# Fitting an antibody to a mixed surface on a nucleotidyltransferase domain protein

A site that mixes hydrophobic and charged groups poses two problems at once. A binder must cover the nonpolar side chains closely enough to exclude water, while supplying partners for the polar groups that lose water in the process. The target here, a nucleotidyltransferase domain protein from the Terrabacteria group, presents such a surface, with isoleucine, methionine and aromatic side chains lying beside acidic and basic ones.

The target sequence is: MKGGVFMVYSISDLKNLIIPIIKKYKAENAILFGSHARNQATSDSDIDLIVIGGNTFDPTDIFAIAEDLYEQSGKKVDVYEINEINENTPLYFSIMKEGIRLE

The starting antibody Fv is: VH: EVQLVESGAEVKKPGSSVKVSCKASGGSFSRHEMSWVRQAPGQGLEWMGRILIFFGKIRYAQKFQGRVTITADESTSTAYMELSSLRSEDTAVYYCARLERITESLYMDYWGQGTTVTVSS VL: QSALTQPASVSGSLGQSVTISCTGTSSDVGNLYNVSWYQQHPGKAPNLMIYDTNRASGVSNRFSGSKSGNTASLTISGLQAEDEADYYCSSLTSNLQRVFGGGTKLTVL

The predicted pose of the binder on its target:
């Protein structure tokens, strides 16, 4: 199906894609940010994601999450763990302004 | 229109704990950070810690690490601060303050009315 | 906290100008990152006046903030009786601790 690669995923579609995968790795939640969160995504846009892992989450599993998401979506997925985000940076402010908590 | 309403005054004995609540209205509770600041009689302002509600991340002032617990309940738009092992020097007015961001600036734009906690034997 | 130094008191006559200083005294606050100024009248909660060098919404243009090196300044021009209050500066440390200056009591003569 070639049309799916040209499609822009809706927030609902992203929740359905992402939540099962982060739960597979025992993460508690995720925050979508970037162009998809701003409703400005194009077919070429990456998916930008922050994983909120919680107490039982292994932070190195963000790499496996990114790979699983790429395999299922066909889109590049930039995955960060919440503790990688430095407060008082432009990225932090962007996430606070526009981030969408998926759960 | 944004309002922070704190719980009522408390009188406590040394060694006990106090939990102060701060109910927010008129804004997006989850998109803000909440700080706790206290002021002993005749003294200045002292930061105790804050919670990034959206992320569930908490930072405590070094002085209070181990004695203070800060939480938030998004379903009731209420933040909490609990201070344990109370001493007489913990007698103070306890404020909650909402942190706002404009660009990279972070500042306390709305304050609760303050909760007086008196610690005496 | 002594990491931010303010004068204990300042005074000025009606219609004059005063400046309240706030100086970073340690390496953690020496760059005065994320400075803000708060006014507190007796018996009331503090009120935001200045964030960085900008006035908070609704604050008179008689209030201005500036920063040079490790010192931030709050200047109040055209002093009025209601300006008599305590004023606190605040900054973030490099390890993201919020600190307040000791406060300055402004007396309007």
């Amino acid at each position: 199906m070639k049309g799916g690669v040209f499609m822009v995923y809706s927030i609902s579609d992203l929740k359905n894609l992402i939540i099962p995968i982060i739960k597979k790795y025992k993460a508690e939640n995720a925050i979508l940010f970037g162009s998809h969160a701003r409703n400005q995504a194009t077919s070429d846009s990456d998916i930008d994601l922050i994983v909120i892992g919680g107490n039982t989450f292994d932070p190195t599993d963000i790499f496996a999450i990114a790979e699983d998401l790429y395999e299922q979506s066909g889109k590049k997925v930039d995955v960060y763990e919440i503790n990688e985000i430095n407060e008082n940076t432009p990225l932090y402010f962007s996430i606070m302004k526009e981030g969408i908590r998926l759960e | 229109e944004v309002q922070l309403v704190e719980s009522g005054a408390e009188v406590k004995k040394p060694g006990s704990s106090v939990k102060v609540s701060c109910k927010a209205s008129g804004g997006s509770f989850s998109r803000h950070e909440m700080s706790w600041v206290r002021q002993a009689p005749g003294q200045g302002l002292e930061w105790m810690g804050r919670i990034l509600i959206f992320f569930g991340k908490i930072r405590y002032a070094q002085k209070f690490q181990g004695r203070v617990t800060i939480t938030a309940d998004e379903s009731t738009s209420t933040a909490y601060m609990e201070l344990s092992s109370l001493r007489s020097e913990d007698t103070a007015v306890y404020y909650c303050a909402r942190l706002e961001r404009i660009t990279e600036s972070l500042y306390m734009d709305y304050w609760g009315q303050g909760t007086t906690v008196t610690v005496s034997s | 906290q002594s990491a931010l130094t303010q004068p204990a008191s300042v005074s000025g006559s009606l219609g004059q100008s005063v400046t309240i200083s706030c100086t970073g005294t340690s390496s953690d606050v020496g760059n005065l990152y994320n400075v803000s100024w708060y006014q507190q009248h007796p018996g009331k909660a503090p009120n935001l006046m200045i964030y960085d060098t900008n006035r908070a919404s609704g604050v008179s243009n008689r209030f201005s903030g500036s920063k040079s090196g490790n010192t931030a300044s709050l200047t109040i021009s055209g002093l009025q009786a209601e300006d008599e209050a305590d004023y606190y500066c605040s900054s973030l440390t490099s390890n993201l601790q919020r600190v307040f200056g000791g406060g300055t009591k402004l007396t309007v003569l």

Residues are numbered sequentially along each chain, without an antibody numbering scheme. Every structure and binding outcome described here is computed, not measured.

In the starting model, heavy-chain Phe54 and Phe55 in CDR-H2 cover a patch that includes target Ile31 and Met96, while CDR-H3 rests against target Tyr92 and Phe93. Salt bridges join heavy-chain Arg50 and Arg59 to target Glu87, and heavy-chain Glu74 to target Arg101. Each round edits the best design so far, called the parent.

## Round 1. Heavy-chain Glu104

Heavy-chain p.Glu104Gln is predicted to weaken binding. In the parent, this CDR-H3 glutamate lies against target Phe93; the variant cannot be placed reliably. Glutamine is similar in size but neutral, which suggests that the charge matters, although the contact with phenylalanine does not explain why.

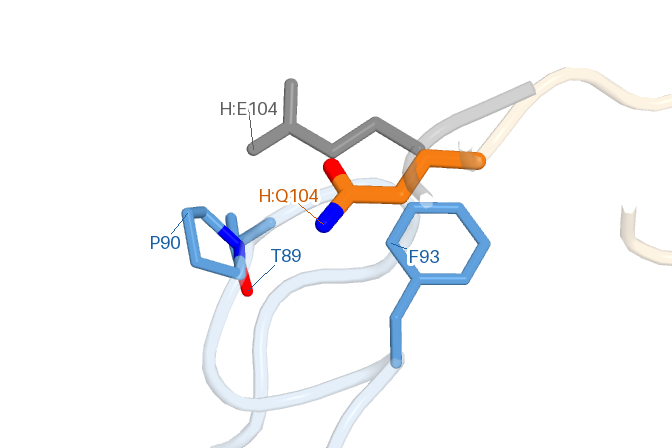
Heavy-chain p.Glu104Gln near target Thr89, Pro90 and Phe93, with the old side chain gray, the new one orange and target residues blue. Dashes in these pictures mark polar contacts in a single prediction; the text follows the consensus of the predictions, so the two can differ.

## Round 2. Heavy-chain Arg50 and Arg59

Heavy-chain p.Arg50Tyr + p.Arg59Gln leaves predicted binding about the same. Both CDR-H2 salt bridges to target Glu87 disappear: the tyrosine offers a hydrogen bond instead, and the glutamine only grazes the acid. Heavy-chain Arg101 also loses its hydrogen bond to target Asn88. A neutral donor apparently can serve this carboxylate, but the edits are not kept.

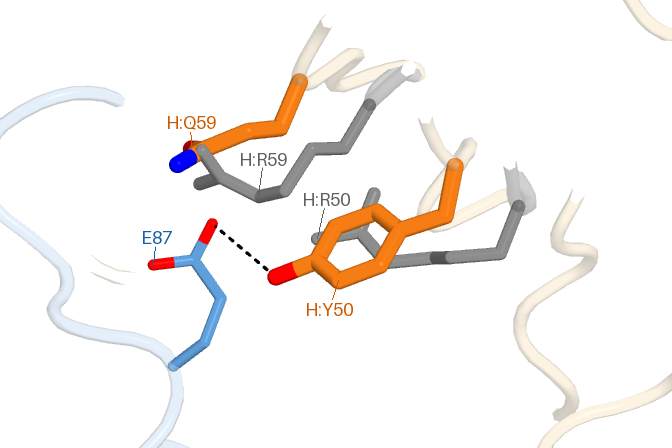
Heavy-chain p.Arg50Tyr + p.Arg59Gln beside target Glu87.

## Round 3. Heavy-chain Arg31

With heavy-chain p.Arg31Lys, predicted binding is weaker. The CDR-H1 arginine hydrogen-bonds to the backbone of target Gly99, whereas lysine reaches the backbones of both target Met96 and Gly99. These contacts do not explain the loss, though the flat guanidinium group may suit this backbone better than a compact ammonium group.

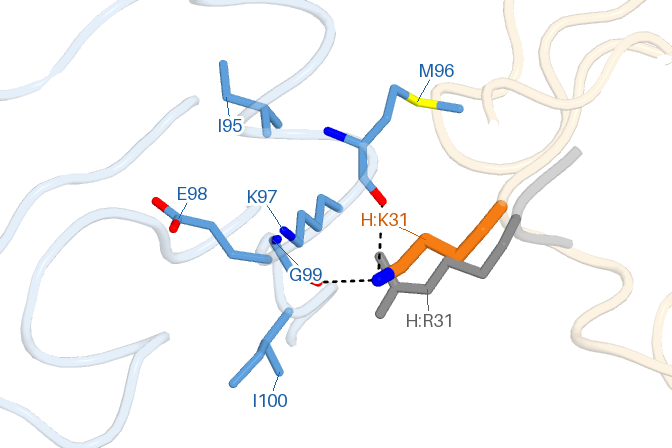
Heavy-chain p.Arg31Lys beside target Ile95 through Ile100.

## Round 4. Heavy-chain Arg31 and Thr103

Heavy-chain p.Arg31Ser + p.Thr103Met is predicted to be severely damaging. No dependable arrangement of the complex emerges. Serine is probably too short to reach the backbone of target Gly99, and methionine adds bulk where the CDR-H3 threonine only brushes target Phe93. Either edit could be responsible.

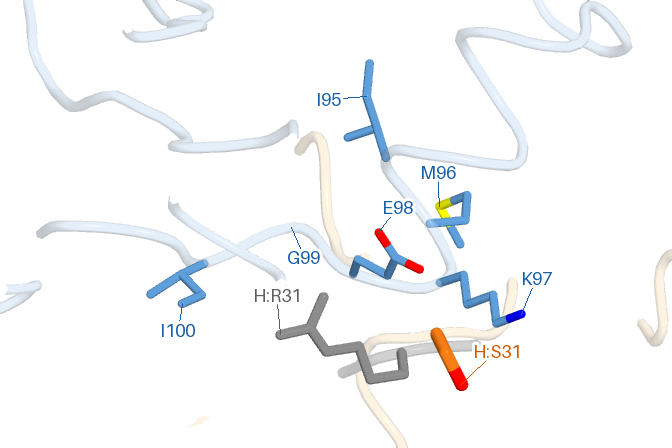
Heavy-chain p.Arg31Ser beside target Ile95 through Ile100.

## Round 5. Heavy-chain Glu104

Heavy-chain p.Glu104Trp gives a far poorer predicted binder. An indole might seem a natural partner for target Phe93, which the glutamate contacts, but the variant's binding geometry is uncertain. The penalty exceeds that for glutamine, suggesting a cost of bulk on top of the lost charge.

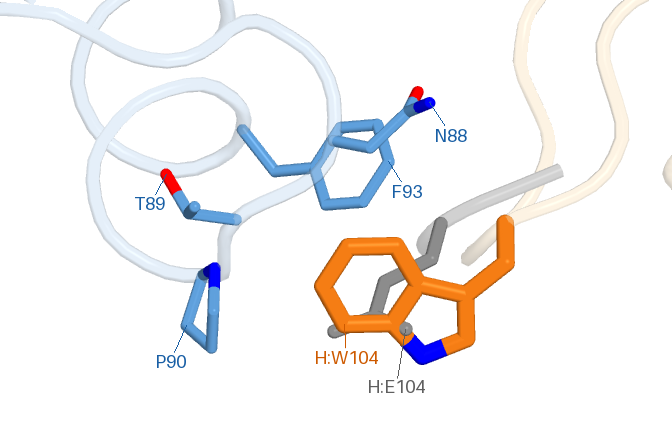
Heavy-chain p.Glu104Trp near target Asn88, Thr89, Pro90 and Phe93.

## Round 6. Heavy-chain Leu106 and light-chain Tyr33

Heavy-chain p.Leu106Tyr + light-chain p.Tyr33Arg is predicted to destabilize the complex greatly. The original residues, in CDR-H3 and CDR-L1, both skim target Asn88, and their replacements cannot be located with confidence. The larger ring or the new charge may fit this edge poorly.

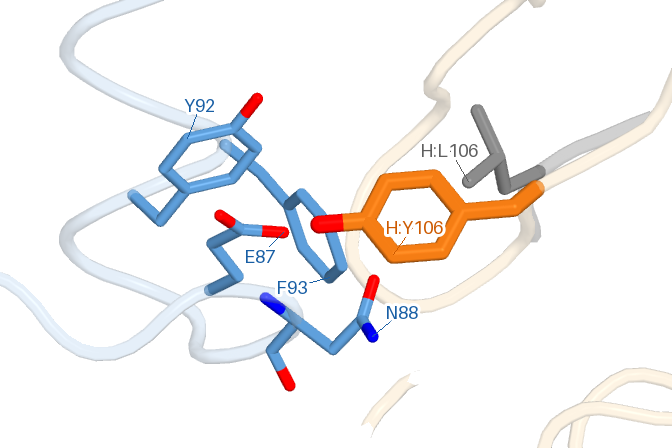
Heavy-chain p.Leu106Tyr, laid onto the parent's pose, near target Glu87, Asn88, Tyr92 and Phe93.

## Round 7. Heavy-chain Lys57 and light-chain Tyr33

Heavy-chain p.Lys57His + light-chain p.Tyr33Leu is predicted to be tolerated, without gain. In CDR-H2, histidine preserves the lysine's packing against target Ile82 and adds a hydrogen bond to target Asn83, while the light-chain leucine stays marginal to target Asn88. Heavy-chain Phe55 gains target Ile52, but heavy-chain Leu52 and Arg101 lose contacts with target Glu87 and Asn88, respectively. These changes may cancel, and the parent stands.

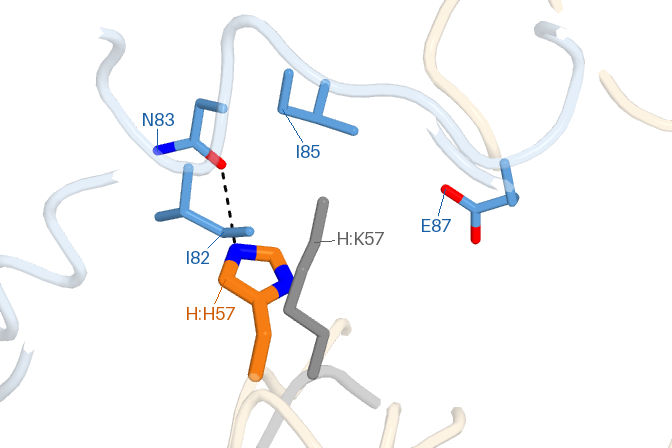
Heavy-chain p.Lys57His among target Ile82, Asn83, Ile85 and Glu87.

## Round 8. Heavy-chain Phe54 and light-chain Tyr33

Heavy-chain p.Phe54Tyr + light-chain p.Tyr33Thr is predicted to weaken binding. The parent's phenylalanine nestles among target Ile31, Met96, Gly99, Ile100 and Arg101; the variant yields no trustworthy placement. Burying a hydroxyl there could be costly, but the light-chain edit near target Asn88 may also contribute.

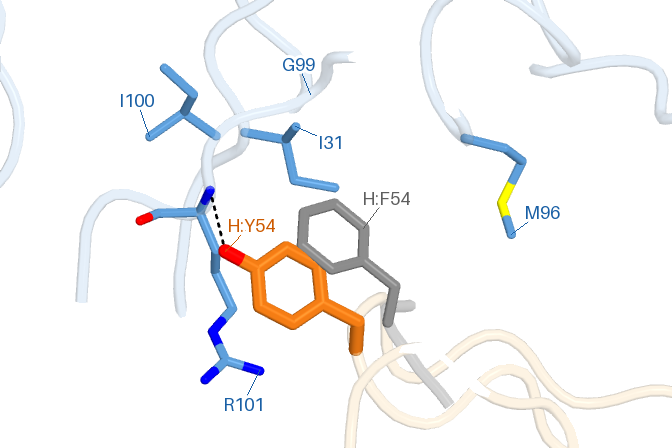
Heavy-chain p.Phe54Tyr among target Ile31, Met96, Gly99, Ile100 and Arg101.

## Round 9. Heavy-chain Thr103 and Glu104

After heavy-chain p.Thr103Phe + p.Glu104Met, predicted binding is much weaker. Two polar residues beside target Phe93 become hydrophobic, and the model no longer settles on a clear interface. This fits a preference for the glutamate, although the added ring is not tested separately.

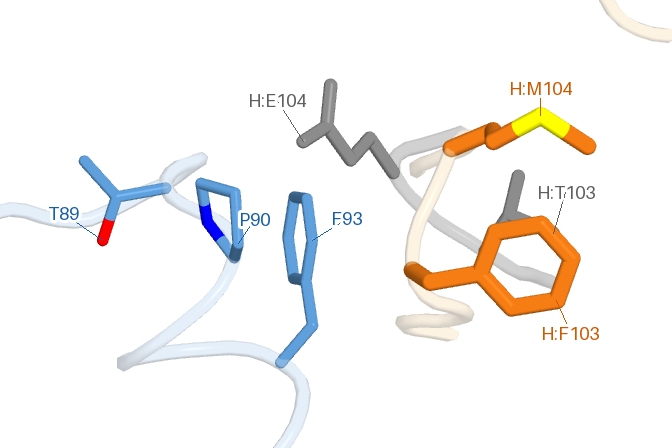
Heavy-chain p.Thr103Phe + p.Glu104Met, laid onto the parent's pose, near target Thr89, Pro90 and Phe93.

## Round 10. Heavy-chain Arg31 and Lys57

Heavy-chain p.Arg31Lys + p.Lys57Gly is predicted to be roughly neutral. The antibody docks differently: the new lysine has no stable partner in place of target Gly99, and the glycine trades packing against target Ile82 for glancing contact with target Glu84 and Asn86. The altered pose may explain why the penalty of round 3 is absent. The parent is retained.

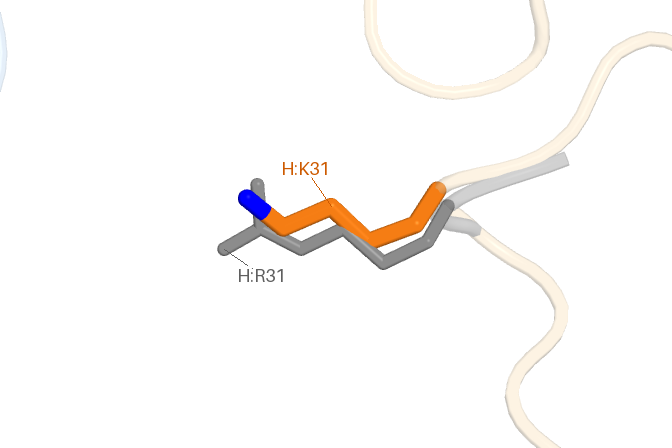
Heavy-chain p.Arg31Lys, with the parent laid onto the new pose and no target residue close enough to draw.

## Round 11. Heavy-chain Gly56 and Arg101

Heavy-chain p.Gly56Arg + p.Arg101Pro is predicted to strengthen binding greatly. In CDR-H3, proline keeps contact with target Phe93 but gives up the arginine's hydrogen bonds to target Asn88 and Tyr92, and its packing against the latter. In CDR-H2, a glycine without a steady partner becomes an arginine near target Arg101, a potentially repulsive pairing.

The contacts therefore do not explain the gain. Proline restricts the backbone and might hold the loop in a suitable shape, but neither edit can be credited alone. Both pass into the new parent.

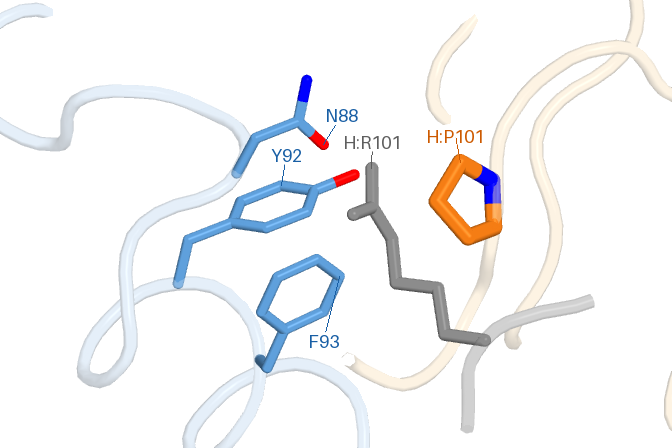
Heavy-chain p.Arg101Pro beside target Asn88, Tyr92 and Phe93.

## Round 12. Light-chain Arg98

Light-chain p.Arg98Trp is predicted to be advantageous. Neither side chain at this CDR-L3 position makes lasting contact with the target. Elsewhere, heavy-chain Glu33 and Lys57 gain hydrogen bonds to target Tyr92 and Asn83, respectively, and heavy-chain Arg59 gains packing against target Glu87. The effect seems indirect, perhaps through better support of the heavy-chain loops. The edit is carried forward.

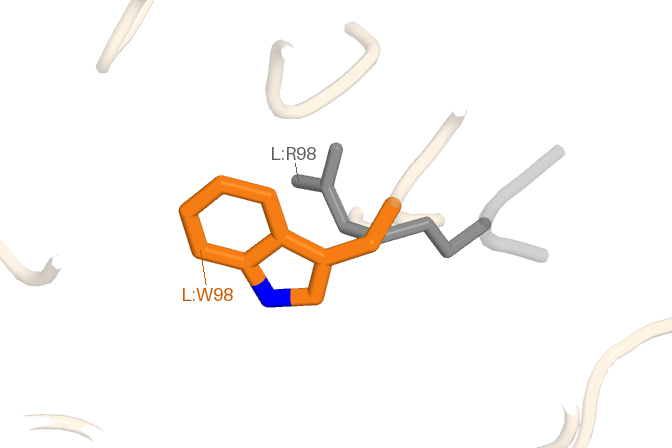
Light-chain p.Arg98Trp, with no target residue close enough to draw.

## Round 13. Heavy-chain Phe55 and Glu104

Heavy-chain p.Phe55Trp + p.Glu104Tyr makes a much poorer predicted binder. Tryptophan keeps the phenylalanine's hydrophobic partners and adds target Ile50 and Ile85, while tyrosine still meets target Phe93. However, heavy-chain Phe54 loses target Ile100, and hydrogen bonds break between heavy-chain Lys57 and target Asn83, and between light-chain Asn34 and target Asn88. The indole may displace its neighbours, or removing the glutamate may again be costly.

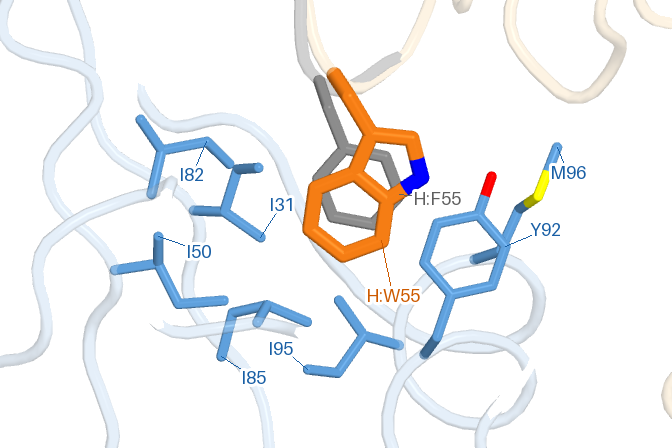
Heavy-chain p.Phe55Trp among target Ile31, Ile50, Ile82, Ile85, Tyr92, Ile95 and Met96.

## Round 14. Heavy-chain Ser105 and Leu106

Heavy-chain p.Ser105Thr + p.Leu106Ser is predicted to destabilize the complex. Threonine remains at the fringe of target Asn88 and Phe93, but shortening the leucine removes packing against target Phe93, which heavy-chain Glu104 also loses. CDR-H2 contacts shift, with both gains and losses. Poorer coverage of the target ring is a plausible cause.

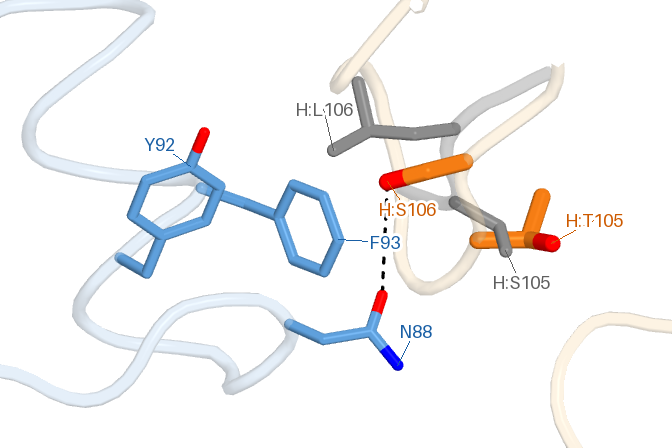
Heavy-chain p.Ser105Thr + p.Leu106Ser near target Asn88, Tyr92 and Phe93.

## Round 15. Heavy-chain Ser30 and Phe54

With heavy-chain p.Ser30Asn + p.Phe54Leu, predicted binding is essentially unchanged. Leucine retains target Ile31, Gly99 and the backbone hydrogen bond to target Arg101, while exchanging packing against target Ile100 and Arg101 for Ile95. The CDR-H1 asparagine just reaches target Arg101, where serine has no steady contact. An aromatic ring thus appears dispensable here, but the edits are not adopted.

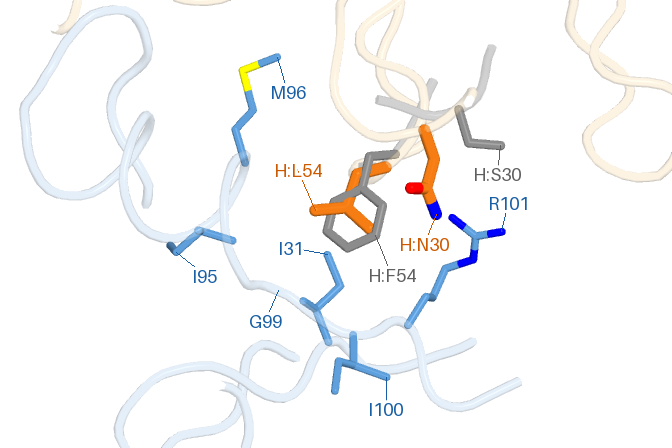
Heavy-chain p.Ser30Asn + p.Phe54Leu near target Ile31, Ile95, Gly99 and Arg101.

## Round 16. Heavy-chain Arg50 and Leu52

Heavy-chain p.Arg50Lys + p.Leu52Ile is predicted to stabilize the complex. Lysine preserves the salt bridge to target Glu87, and isoleucine adds target Met96 to the leucine's contacts with target Glu87 and Tyr92. Heavy-chain Phe54, Phe55 and Pro101 also gain packing against target Met96, Ile85 and Tyr92, respectively. Together, these conservative CDR-H2 edits seem to seat the antibody more closely, and both enter the parent.

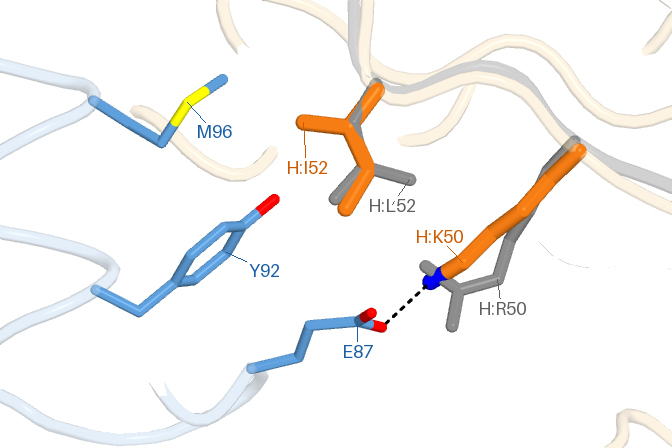
Heavy-chain p.Arg50Lys + p.Leu52Ile beside target Glu87, Tyr92 and Met96.

## Round 17. Heavy-chain Arg31 and Arg56

Heavy-chain p.Arg31Ser + p.Arg56Gly is predicted to weaken binding sharply. Serine loses the arginine's hydrogen bonds to the backbones of target Met96 and Gly99, while glycine removes the like charge near target Arg101. Heavy-chain Pro101 and Leu106 also lose packing against target Tyr92 and Asn88, respectively. The echo of round 4 points toward the serine, although that edit is never made alone. Neither edit is kept.

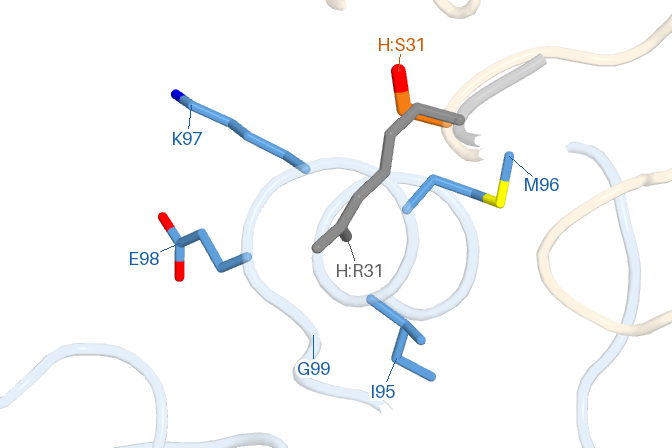
Heavy-chain p.Arg31Ser beside target Ile95 through Gly99.

## The resulting design and the preferences of the site

The best design arises in round 16 and is a far better predicted binder than the starting antibody. It carries heavy-chain p.Arg50Lys + p.Leu52Ile + p.Gly56Arg + p.Arg101Pro and light-chain p.Arg98Trp.

Its sequence is: VH: EVQLVESGAEVKKPGSSVKVSCKASGGSFSRHEMSWVRQAPGQGLEWMGKIIIFFRKIRYAQKFQGRVTITADESTSTAYMELSSLRSEDTAVYYCARLEPITESLYMDYWGQGTTVTVSS VL: QSALTQPASVSGSLGQSVTISCTGTSSDVGNLYNVSWYQQHPGKAPNLMIYDTNRASGVSNRFSGSKSGNTASLTISGLQAEDEADYYCSSLTSNLQWVFGGGTKLTVL

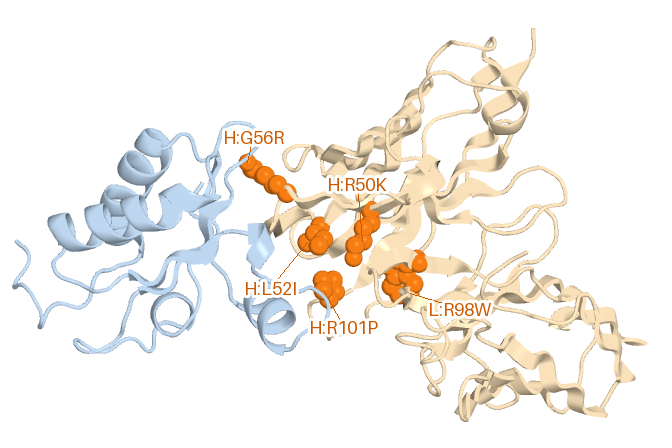
The whole final complex, with the target pale blue, the binder pale orange and side chains that differ from the start as orange spheres.

The predictions favor a hydrophobic CDR-H2 core, in which heavy-chain Ile52, Phe54 and Phe55 cover the patch around target Ile31, Tyr92 and Met96. Leucine appears acceptable at heavy-chain position 54. Around this core, they favor cations or hydrogen-bond donors facing target Glu87 from heavy-chain positions 50, 57 and 59, and arginine at heavy-chain position 31 to reach the target backbone. Heavy-chain Glu33 and Glu74 partner target Tyr92 and Arg101 but remain untested.

Beside target Phe93, the preferred heavy-chain residues are Glu104, Leu106 and Pro101, the last introduced only together with heavy-chain Arg56. Light-chain Trp98 appears to help without touching the target. The predictions disfavor replacing heavy-chain Glu104 and, less certainly because the edits are paired, adding bulk at heavy-chain positions 55, 103 or 106, a hydroxyl to heavy-chain Phe54, or serine in place of heavy-chain Arg31 or Leu106.